# Fitting a minibinder to a bL25 beta domain

How does a small helical protein get a grip on a chain that mixes greasy side chains with a great deal of charge? Burying hydrocarbon is favorable, but any polar group buried with it gives up water and needs a new partner. That is the problem posed by our target, the large ribosomal subunit protein bL25 beta domain-containing protein from Chloroflexota, of which this sequence may be a single domain.

The target: MSMRERLNVKVPLRFVGEAPGVKVEGGVLLHLLDALEIECEAGDIPEYIEVDVSPLTEIDALLHAEDVPLPEKFTLITDPKEGVAKVAATRAEIAEEAEEAAAAAPEEQATQGTQETAGE

Our starting binder, 71 residues long: SRRARLARIERRAREAAELLARLRVGPAAAMVAAVRLMDADPELGRLSPEDDRFFLQNFNRYYEEARRRLQ

The predicted pose of the binder on its target:
Amino acid sequence: MSMRERLNVKVPLRFVGEAPGVKVEGGVLLHLLDALEIECEAGDIPEYIEVDVSPLTEIDALLHAEDVPLPEKFTLITDPKEGVAKVAATRAEIAEEAEEAAAAAPEEQATQGTQETAGE
Amino acid sequence: SRRARLARIERRAREAAELLARLRVGPAAAMVAAVRLMDADPELGRLSPEDDRFFLQNFNRYYEEARRRLQ
């Protein structure tokens, strides 16, 4: 395999920093994704991607995949609007958001749409 | 006392996090399981909103720590 061959890979995320929405506002950081899919050369595959959560300053703040800084050598394959992390306020909200995120993660093979999304 | 109560909540969060990290189901599924464990427990199911958040903040921290050790 050539070291220059471009591949799509899922790279684990490592969340770093402290979110003011958690520390100051008393929310809870919810990790919606644990990996991002990127396209890169085989020689450039990173072990992990650091995600700084310090921009999450308020309850309900949401970090999208497009907000994760990536070097130009990587191309984001994950839907740019996909949520990566969120500051949630209540146990019920946390359960709802986490349950939705967990259900979405295992369905890559099915390719069935998520037409049931209530937000439309 | 308040200090003793918080220490107990933190210990319970750590125990749940270490248990759930061994299941290797990912952070979102682990959080769902943590909430369900809280709801089923006589003490944890009756926490104030502030103590709920304290539990879950500690769960999240200990879960990530445990997950890294297992990977």
């Amino acid at each position: 395999m050539s070291m220059r061959e471009r591949l799509n890979v899922k790279v684990p995320l490592r969340f770093v920093g402290e979110a003011p929405g958690v520390k100051v506002e008393g929310g809870v950081l919810l990790h919606l994704l644990d990996a991002l899919e990127i396209e890169c050369e085989a020689g450039d595959i990173p072990e992990y991607i650091e995600v700084d959560v310090s921009p999450l300053t308020e309850i309900d703040a949401l970090l999208h995949a497009e907000d994760v800084p990536l070097p130009e050598k990587f191309t984001l394959i994950t839907d740019p609007k996909e949520g990566v992390a969120k500051v949630a306020a209540t146990r019920a909200e946390i359960a709802e958001e986490a349950e939705e995120a967990a259900a979405a993660a295992p369905e890559e093979q099915a390719t069935q749409g998520t037409q049931e999304t209530a937000g439309e | 006392s308040r200090r003793a109560r918080l220490a107990r909540i933190e210990r319970r969060a750590r125990e749940a996090a270490e248990l759930l990290a061994r299941l290797r189901v990912g952070p979102a599924a682990a959080m769902v399981a943590a909430v369900r464990l809280m709801d089923a427990d006589p003490e944890l199911g009756r926490l104030s909103p502030e103590d709920d958040r304290f539990f879950l903040q500690n769960f999240n921290r200990y879960y990530e720590e445990a997950r890294r050790r297992l990977q």

All the structures and binding effects we discuss are computed by a predictive model, and none is measured at the bench. Each mutant is made from the incumbent, the best design so far, and compared with it. We begin with a binder that the model cannot place reliably on the target.

## 1. Arg36Leu/Leu44Asn

With Arg36Leu/Leu44Asn, predicted affinity falls. The binder's second helix trades a positive charge for hydrocarbon, while the following loop trades hydrocarbon for a polar amide. Neither design has a dependable placement, so there are no contacts to explain the loss. The starting design stays.

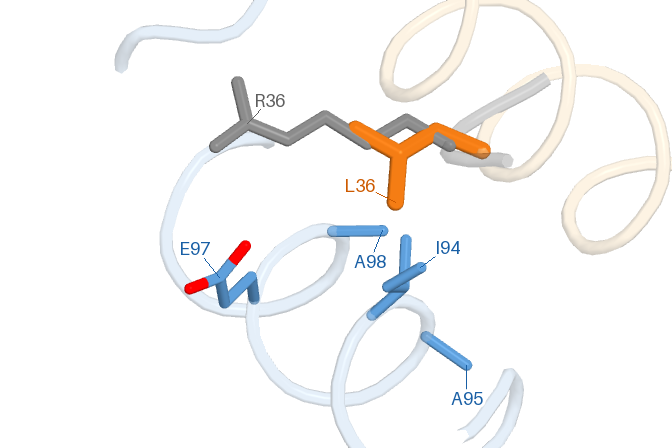
Arg36Leu near target Ile94, Ala95, Glu97 and Ala98, with the old binder laid onto the new pose; in these close-ups the old side chain is gray, the new one orange and the target blue. Only one of the repeated predictions is pictured each time, with dashes for its possible hydrogen bonds; the discussion ignores those that don't recur across predictions.

## 2. Leu56Met/Asn60Lys

The mutant Leu56Met/Asn60Lys scores below the incumbent. Both substitutions lie in the binder's third helix, about a turn apart. Methionine is more flexible than leucine, and lysine puts a long, charged arm where a short amide was. The pose remains uncertain, and we cannot assign the loss to either.

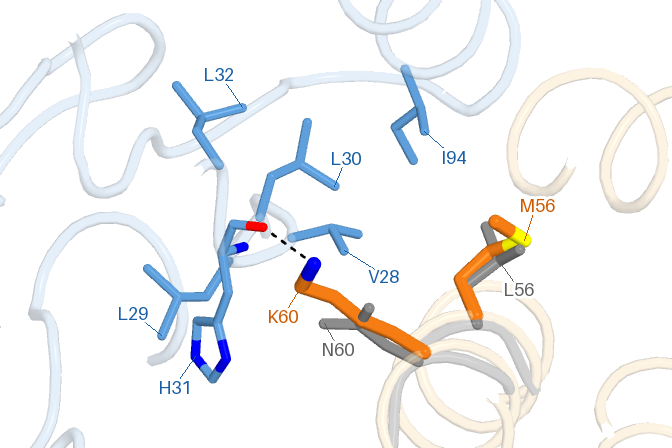
Leu56Met/Asn60Lys, with the old binder laid onto the new pose, near target Val28, Leu29, Leu30, His31 and Ile94.

## 3. Val35Ile/Asn60Leu

Val35Ile/Asn60Leu is predicted to bind more weakly. It adds a carbon in the second helix and replaces a hydrogen-bonding side chain in the third with a greasy one. Extra hydrocarbon helps when it has a matching surface to cover, and no reliable fit emerges here.

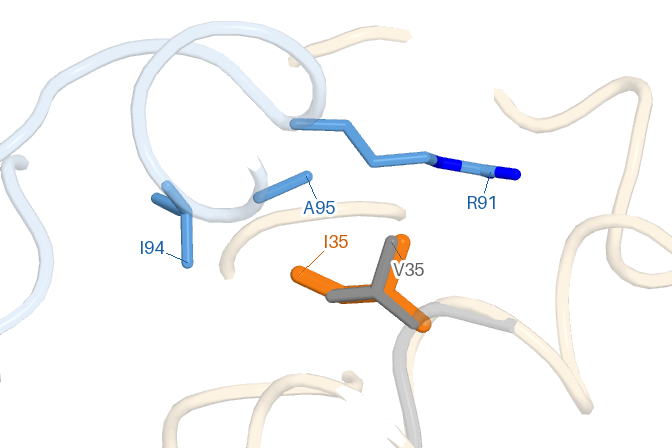
Val35Ile, with the old binder laid onto the new pose, beside target Arg91, Ile94 and Ala95.

## 4. Leu47Val/Gln57Ile

Next comes Leu47Val/Gln57Ile, and predicted affinity falls. A loop side chain shrinks, and the third helix loses an amide in favor of isoleucine, whose side chain cannot hydrogen-bond. The binder is still unplaced, which leaves the cause open.

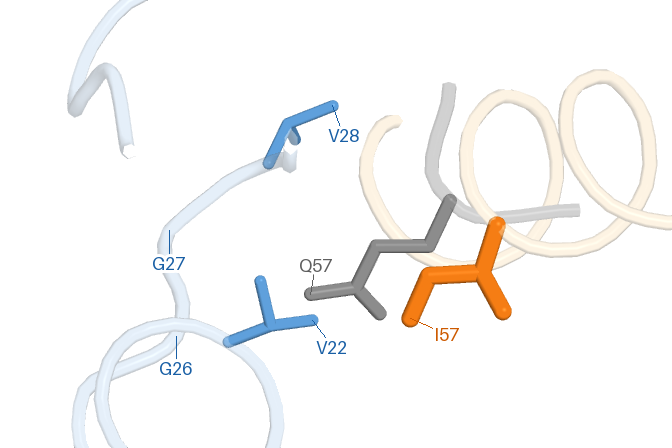
Gln57Ile beside target Val22, Gly26, Gly27 and Val28.

## 5. Met38Ile

On its own, Met38Ile scores below the starting design. Both residues are hydrophobic, but isoleucine branches close to the backbone and is less adaptable. Methionine's reach or flexibility may suit this spot in the second helix better, though we have no trustworthy contacts to test that idea.

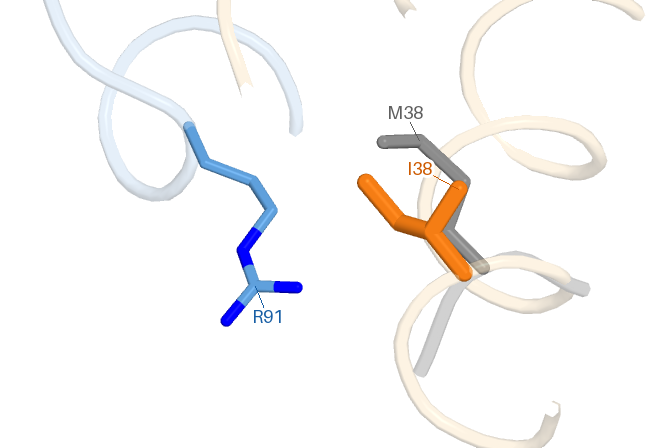
Met38Ile beside target Arg91.

## 6. Met31Glu/Leu44Asp

For Met31Glu/Leu44Asp, the model predicts weaker binding. Two hydrophobic residues, one in the second helix and one in the loop after it, become acids. Added negative charge could be unwelcome near an acidic target, but without a settled pose that is only a guess.

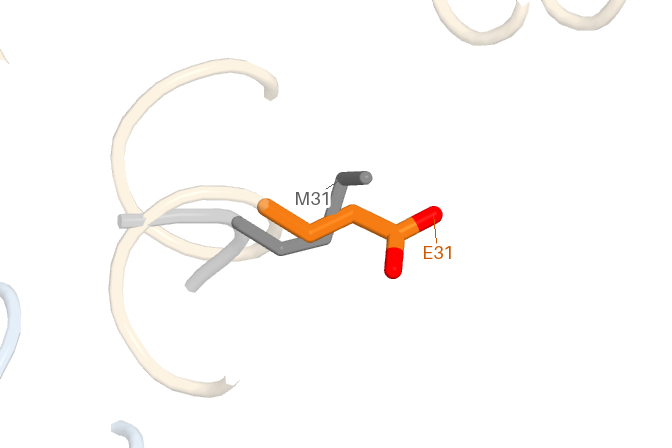
Met31Glu, with the old binder laid onto the new pose and no target residue close enough to draw.

## 7. Ala28Glu/Asp39Val/Arg53Asp

The triple mutant Ala28Glu/Asp39Val/Arg53Asp scores below the incumbent. The second helix gains an acid near one end and loses one near the other, while a charge in the third helix is reversed. No dependable interface appears, and the three effects cannot be separated.

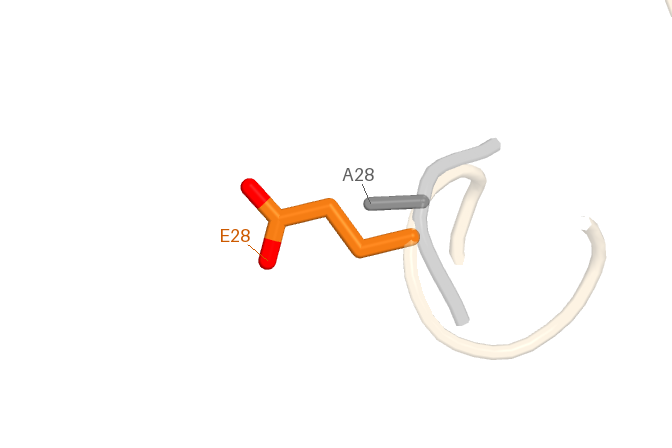
Ala28Glu, with the old binder laid onto the new pose and no target residue within drawing range.

## 8. Val32Thr/Arg53Phe

Predicted affinity falls with Val32Thr/Arg53Phe. Threonine keeps valine's shape in the second helix but carries a hydroxyl, and phenylalanine replaces a flexible cation in the third with a rigid ring. The placement is again too uncertain to tell us why the pair loses.

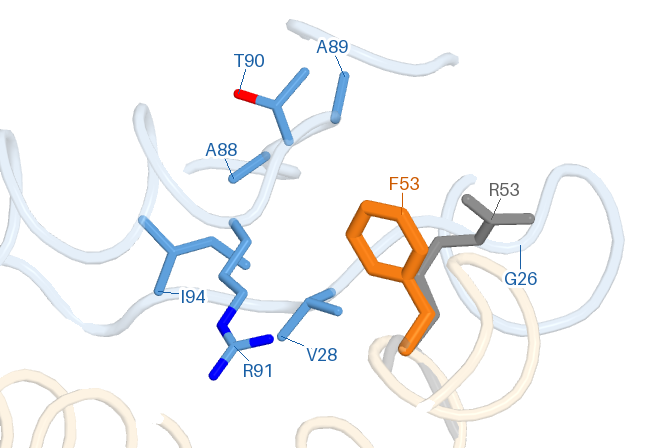
Arg53Phe, with the old binder laid onto the new pose, near target Val28, Ala89, Thr90, Arg91 and Ile94.

## 9. Asp39Gly/Asn60Tyr

Asp39Gly/Asn60Tyr is predicted to bind more weakly. Glycine removes a charge and tends to loosen a helix, here the second, while tyrosine adds considerable bulk to the third. Either could matter, but no reliable contacts decide between them.

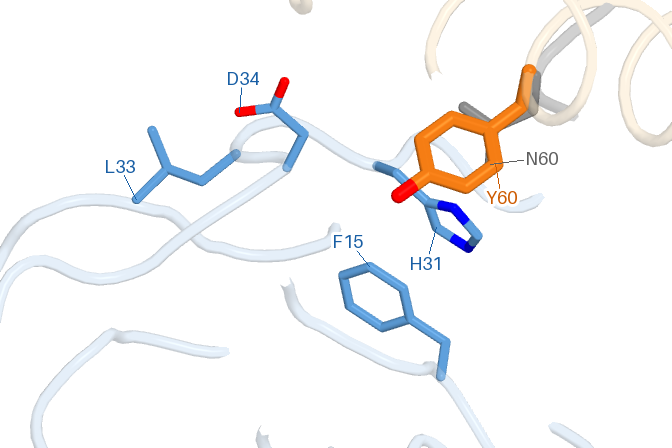
Asn60Tyr, with the old binder laid onto the new pose, near target Phe15, His31, Leu33 and Asp34.

## 10. Asp52Leu/Arg68Leu

With Asp52Leu/Arg68Leu, predicted affinity is essentially unchanged. Two charges in the third helix become leucines, and the model now gives us contacts to inspect: binder Leu52 rests against target Arg91, and binder Leu68 against target Pro12. Arginine's stem and proline's ring both offer hydrocarbon to lean on. Still, these contacts bring no net gain, and we keep the starting design.

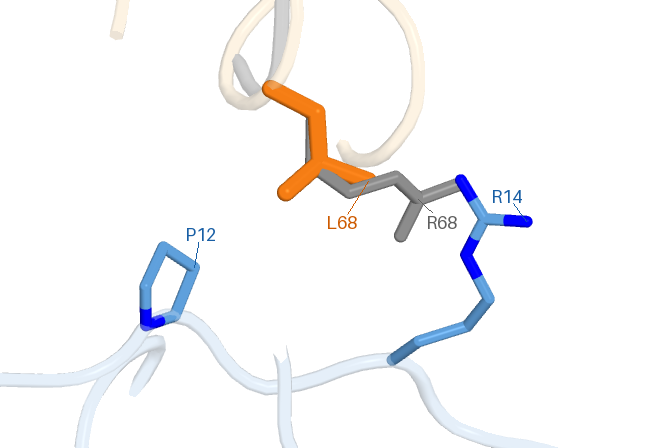
Arg68Leu, with the old binder laid onto the new pose, beside target Pro12 and Arg14.

## 11. Asp52Asn/Leu56Ser/Gln57Thr

The combination Asp52Asn/Leu56Ser/Gln57Thr scores below the incumbent. The third helix loses a charge, a hydrophobic side chain and some reach, and all three replacements are poorer helix formers than leucine or glutamine. No pose is convincing, so contacts offer no explanation.

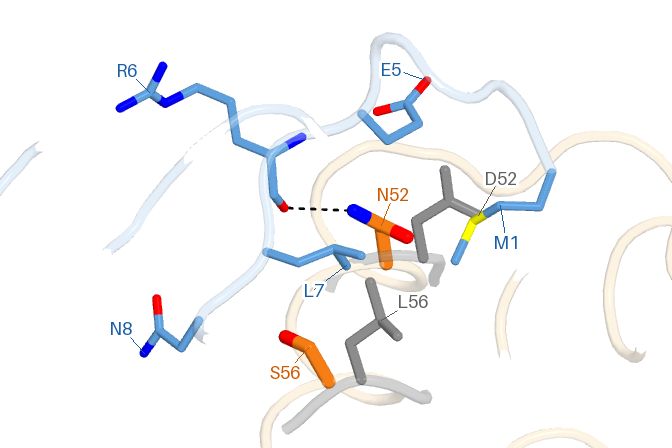
Asp52Asn and Leu56Ser, with the old binder laid onto the new pose, near target Met1, Glu5, Arg6, Leu7 and Asn8.

## 12. Val25Pro/Val32Arg

With Val25Pro/Val32Arg, predicted affinity rises. Neither valine had a definable contact before. Now binder Arg32, in the second helix, lies against Glu99 on a target helix and forms a salt bridge with it. A long, positive side chain is a natural partner for that acid.

Binder Pro25 makes no lasting contact with the target, although it may stiffen the loop leading into the second helix. The salt bridge is the visible explanation, but this mutant does not isolate it. Both substitutions carry forward in the new incumbent.

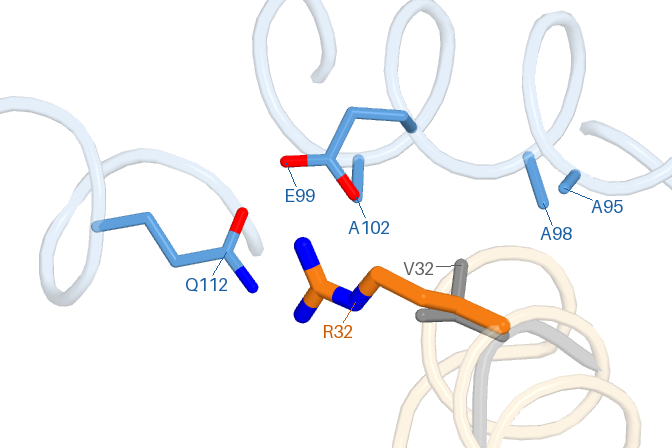
Val32Arg near target Ala95, Ala98, Glu99, Ala102 and Gln112.

## 13. Leu56Tyr/Gln57Glu

Leu56Tyr/Gln57Glu scores far below the new incumbent. Before the change, binder Leu56 sits against Val28 on a target strand, and binder Gln57 hydrogen-bonds to the backbone of Gly27 in the adjoining target loop. Afterward, the model can no longer place the binder.

Glutamate cannot donate a hydrogen bond as glutamine does, and tyrosine brings both bulk and a hydroxyl to a greasy contact. Either might be responsible, and we discard the pair.

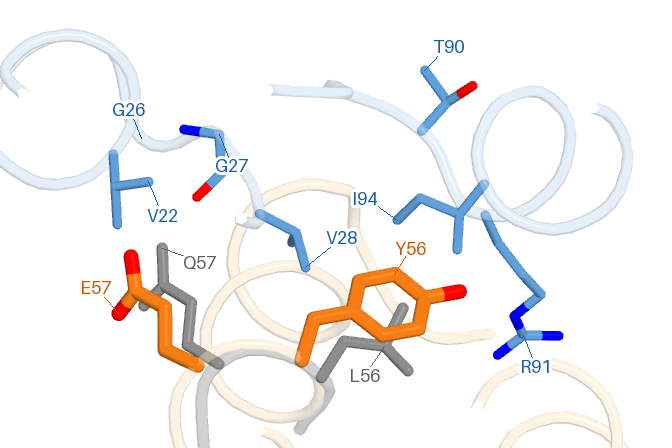
Leu56Tyr/Gln57Glu, laid onto the earlier design's pose, near target Gly26, Gly27, Val28, Arg91 and Ile94.

## 14. Ala7Arg/Pro27Tyr/Arg53Leu

Ala7Arg/Pro27Tyr/Arg53Leu is predicted to bind much more tightly. At the start of the second helix, binder Pro27 had leaned on target His31 and Asp34. Tyr27 covers target Leu30 and His31, hydrogen-bonds to the backbone of target Leu29, and uses its own backbone to bond to target Asp34. A ring with a polar tip suits a strand that offers both side chains and backbone.

In the third helix, binder Arg53 had touched target Val28 and hydrogen-bonded to the backbone of target Gly26. Leu53 gives up that bond but packs against target Val28, Ala89 and Thr90, a largely nonpolar patch. Position 7, in the binder's first helix, has no persistent target contact either way.

The pose also shifts, and target Arg91 loses its packing with binder Val35 and its hydrogen bond to the backbone of binder Gly45. The contacts point toward positions 27 and 53, but the credit belongs to the set. All three substitutions join the incumbent.

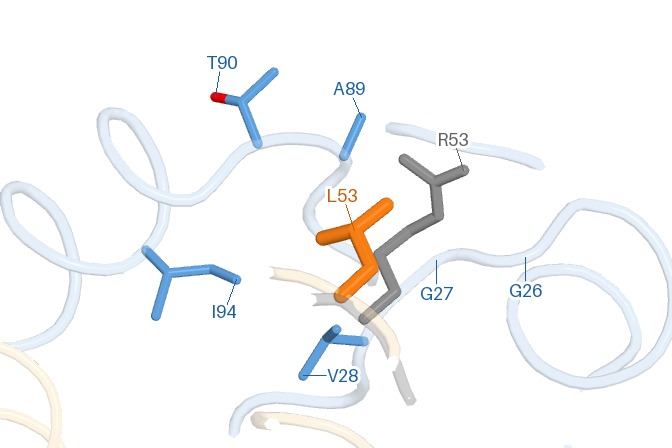
Arg53Leu among target Gly26, Val28, Ala89, Thr90 and Ile94.

## 15. Glu65Arg

After the single substitution Glu65Arg, predicted affinity falls sharply. Binder Glu65, in the third helix, has no regular partner on the target, yet reversing its charge leaves the pose unresolved. Interface contacts do not explain this. Perhaps the acid helps balance an already arginine-rich helix.

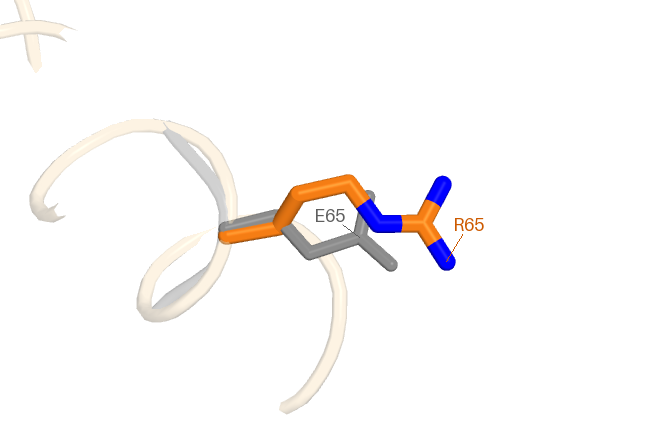
Glu65Arg, laid onto the earlier design's pose, with no target residue close enough to draw.

## 16. Arg61Lys

Arg61Lys scores far below the incumbent. This substitution in the third helix preserves the charge, and binder Arg61 has no sustained contact with the target. Even so, the mutant loses its reliable placement. The contacts give no reason, and the incumbent stands.

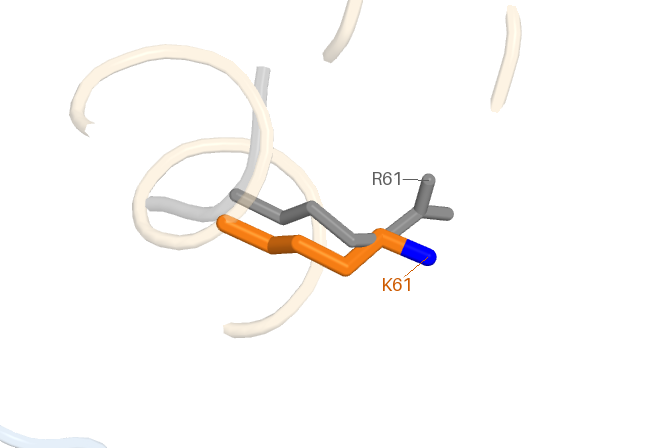
Arg61Lys, with no target residue near enough to be shown.

## 17. Pro25Met/Arg32His/Asp39Leu

Pro25Met/Arg32His/Asp39Leu is predicted to bind far more weakly. In the incumbent, binder Pro25 only grazes target Gln109. Binder Arg32 lies along target Ala98, Glu99 and Ala102 and pairs with the glutamate, while binder Asp39 forms a salt bridge with target Arg91.

Histidine is shorter than arginine and mostly neutral, and leucine has no charge. The mutant has no dependable pose, plausibly because the second helix loses both charge pairings, although the loop substitution may contribute. We keep none of the three.

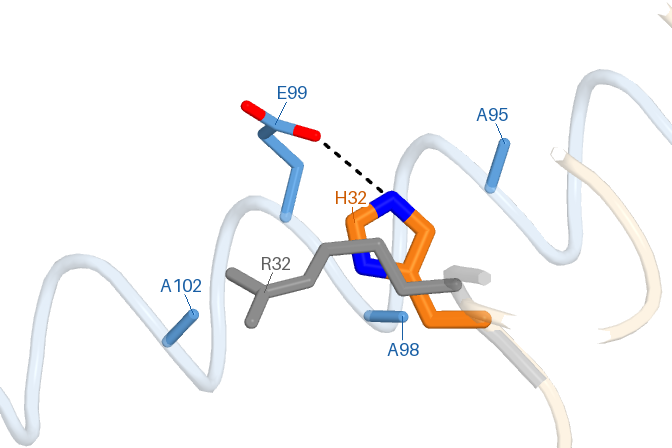
Arg32His near target Ala95, Ala98, Glu99 and Ala102.

## 18. Leu56Phe

With Leu56Phe, predicted affinity rises. Binder Leu56 had packed against target Val28 and Ile94, and the phenylalanine keeps both while also reaching target Arg91. The pose shifts, and binder Leu53 lets go of target Val28 and Thr90.

Because this substitution comes alone, it gets the credit, probably for covering more surface with a nonpolar ring. The similar tyrosine did badly earlier, but it came with Gln57Glu and in a different background, so we cannot simply blame its hydroxyl. Phe56 is kept.

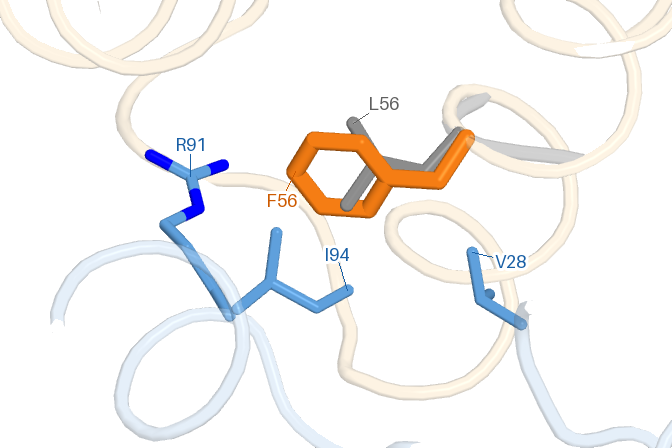
Leu56Phe against target Val28, Arg91 and Ile94.

## The resulting design

The best design overall carries Ala7Arg/Val25Pro/Pro27Tyr/Val32Arg/Arg53Leu/Leu56Phe. It scores far above the start, and the model is confident in its interface.

Its sequence: SRRARLRRIERRAREAAELLARLRPGYAAAMRAAVRLMDADPELGRLSPEDDLFFFQNFNRYYEEARRRLQ

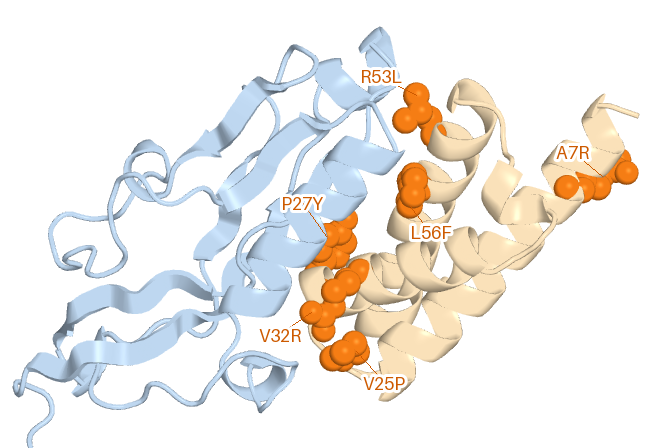
The whole final complex, with the target pale blue, the binder pale orange and the side chains that differ from the start as orange spheres.

## What this target wants

The predictions favor a hydrophobic center built from the binder's second and third helices. An aromatic ring at binder position 56 covers target Val28, Arg91 and Ile94, while binder Met31 meets target Leu30, Ile94 and Ala98. Binder Ala28, Val35 and Leu53 add nonpolar contacts with the target's alanines.

Along the target's strand and adjoining loop, they favor side chains that can bond to backbone. Binder Tyr27 and Asn60 both engage target Leu29, and binder Gln57 reaches target Gly26 and Gly27.

Around that center, they favor complementary charges. Binder Arg32 pairs with target Glu99 and Glu108, and binder Arg36 also with Glu99. Target Arg91 takes salt bridges from binder Asp39 and Asp52, packing from binder Met38, and a hydrogen bond from the backbone of binder Leu44. One possible flaw remains, since binder Arg68 sits near the like charge of target Arg14.

The predictions argue against removing these charge pairs or amides, or making the hydrophobic center polar, though most of that evidence comes from combined substitutions, often without a reliable pose. The single substitutions give more direct warnings: avoid isoleucine at binder position 38, lysine at 61 and arginine at 65. Those last two show that a residue can matter to predicted binding even without a steady contact with the target.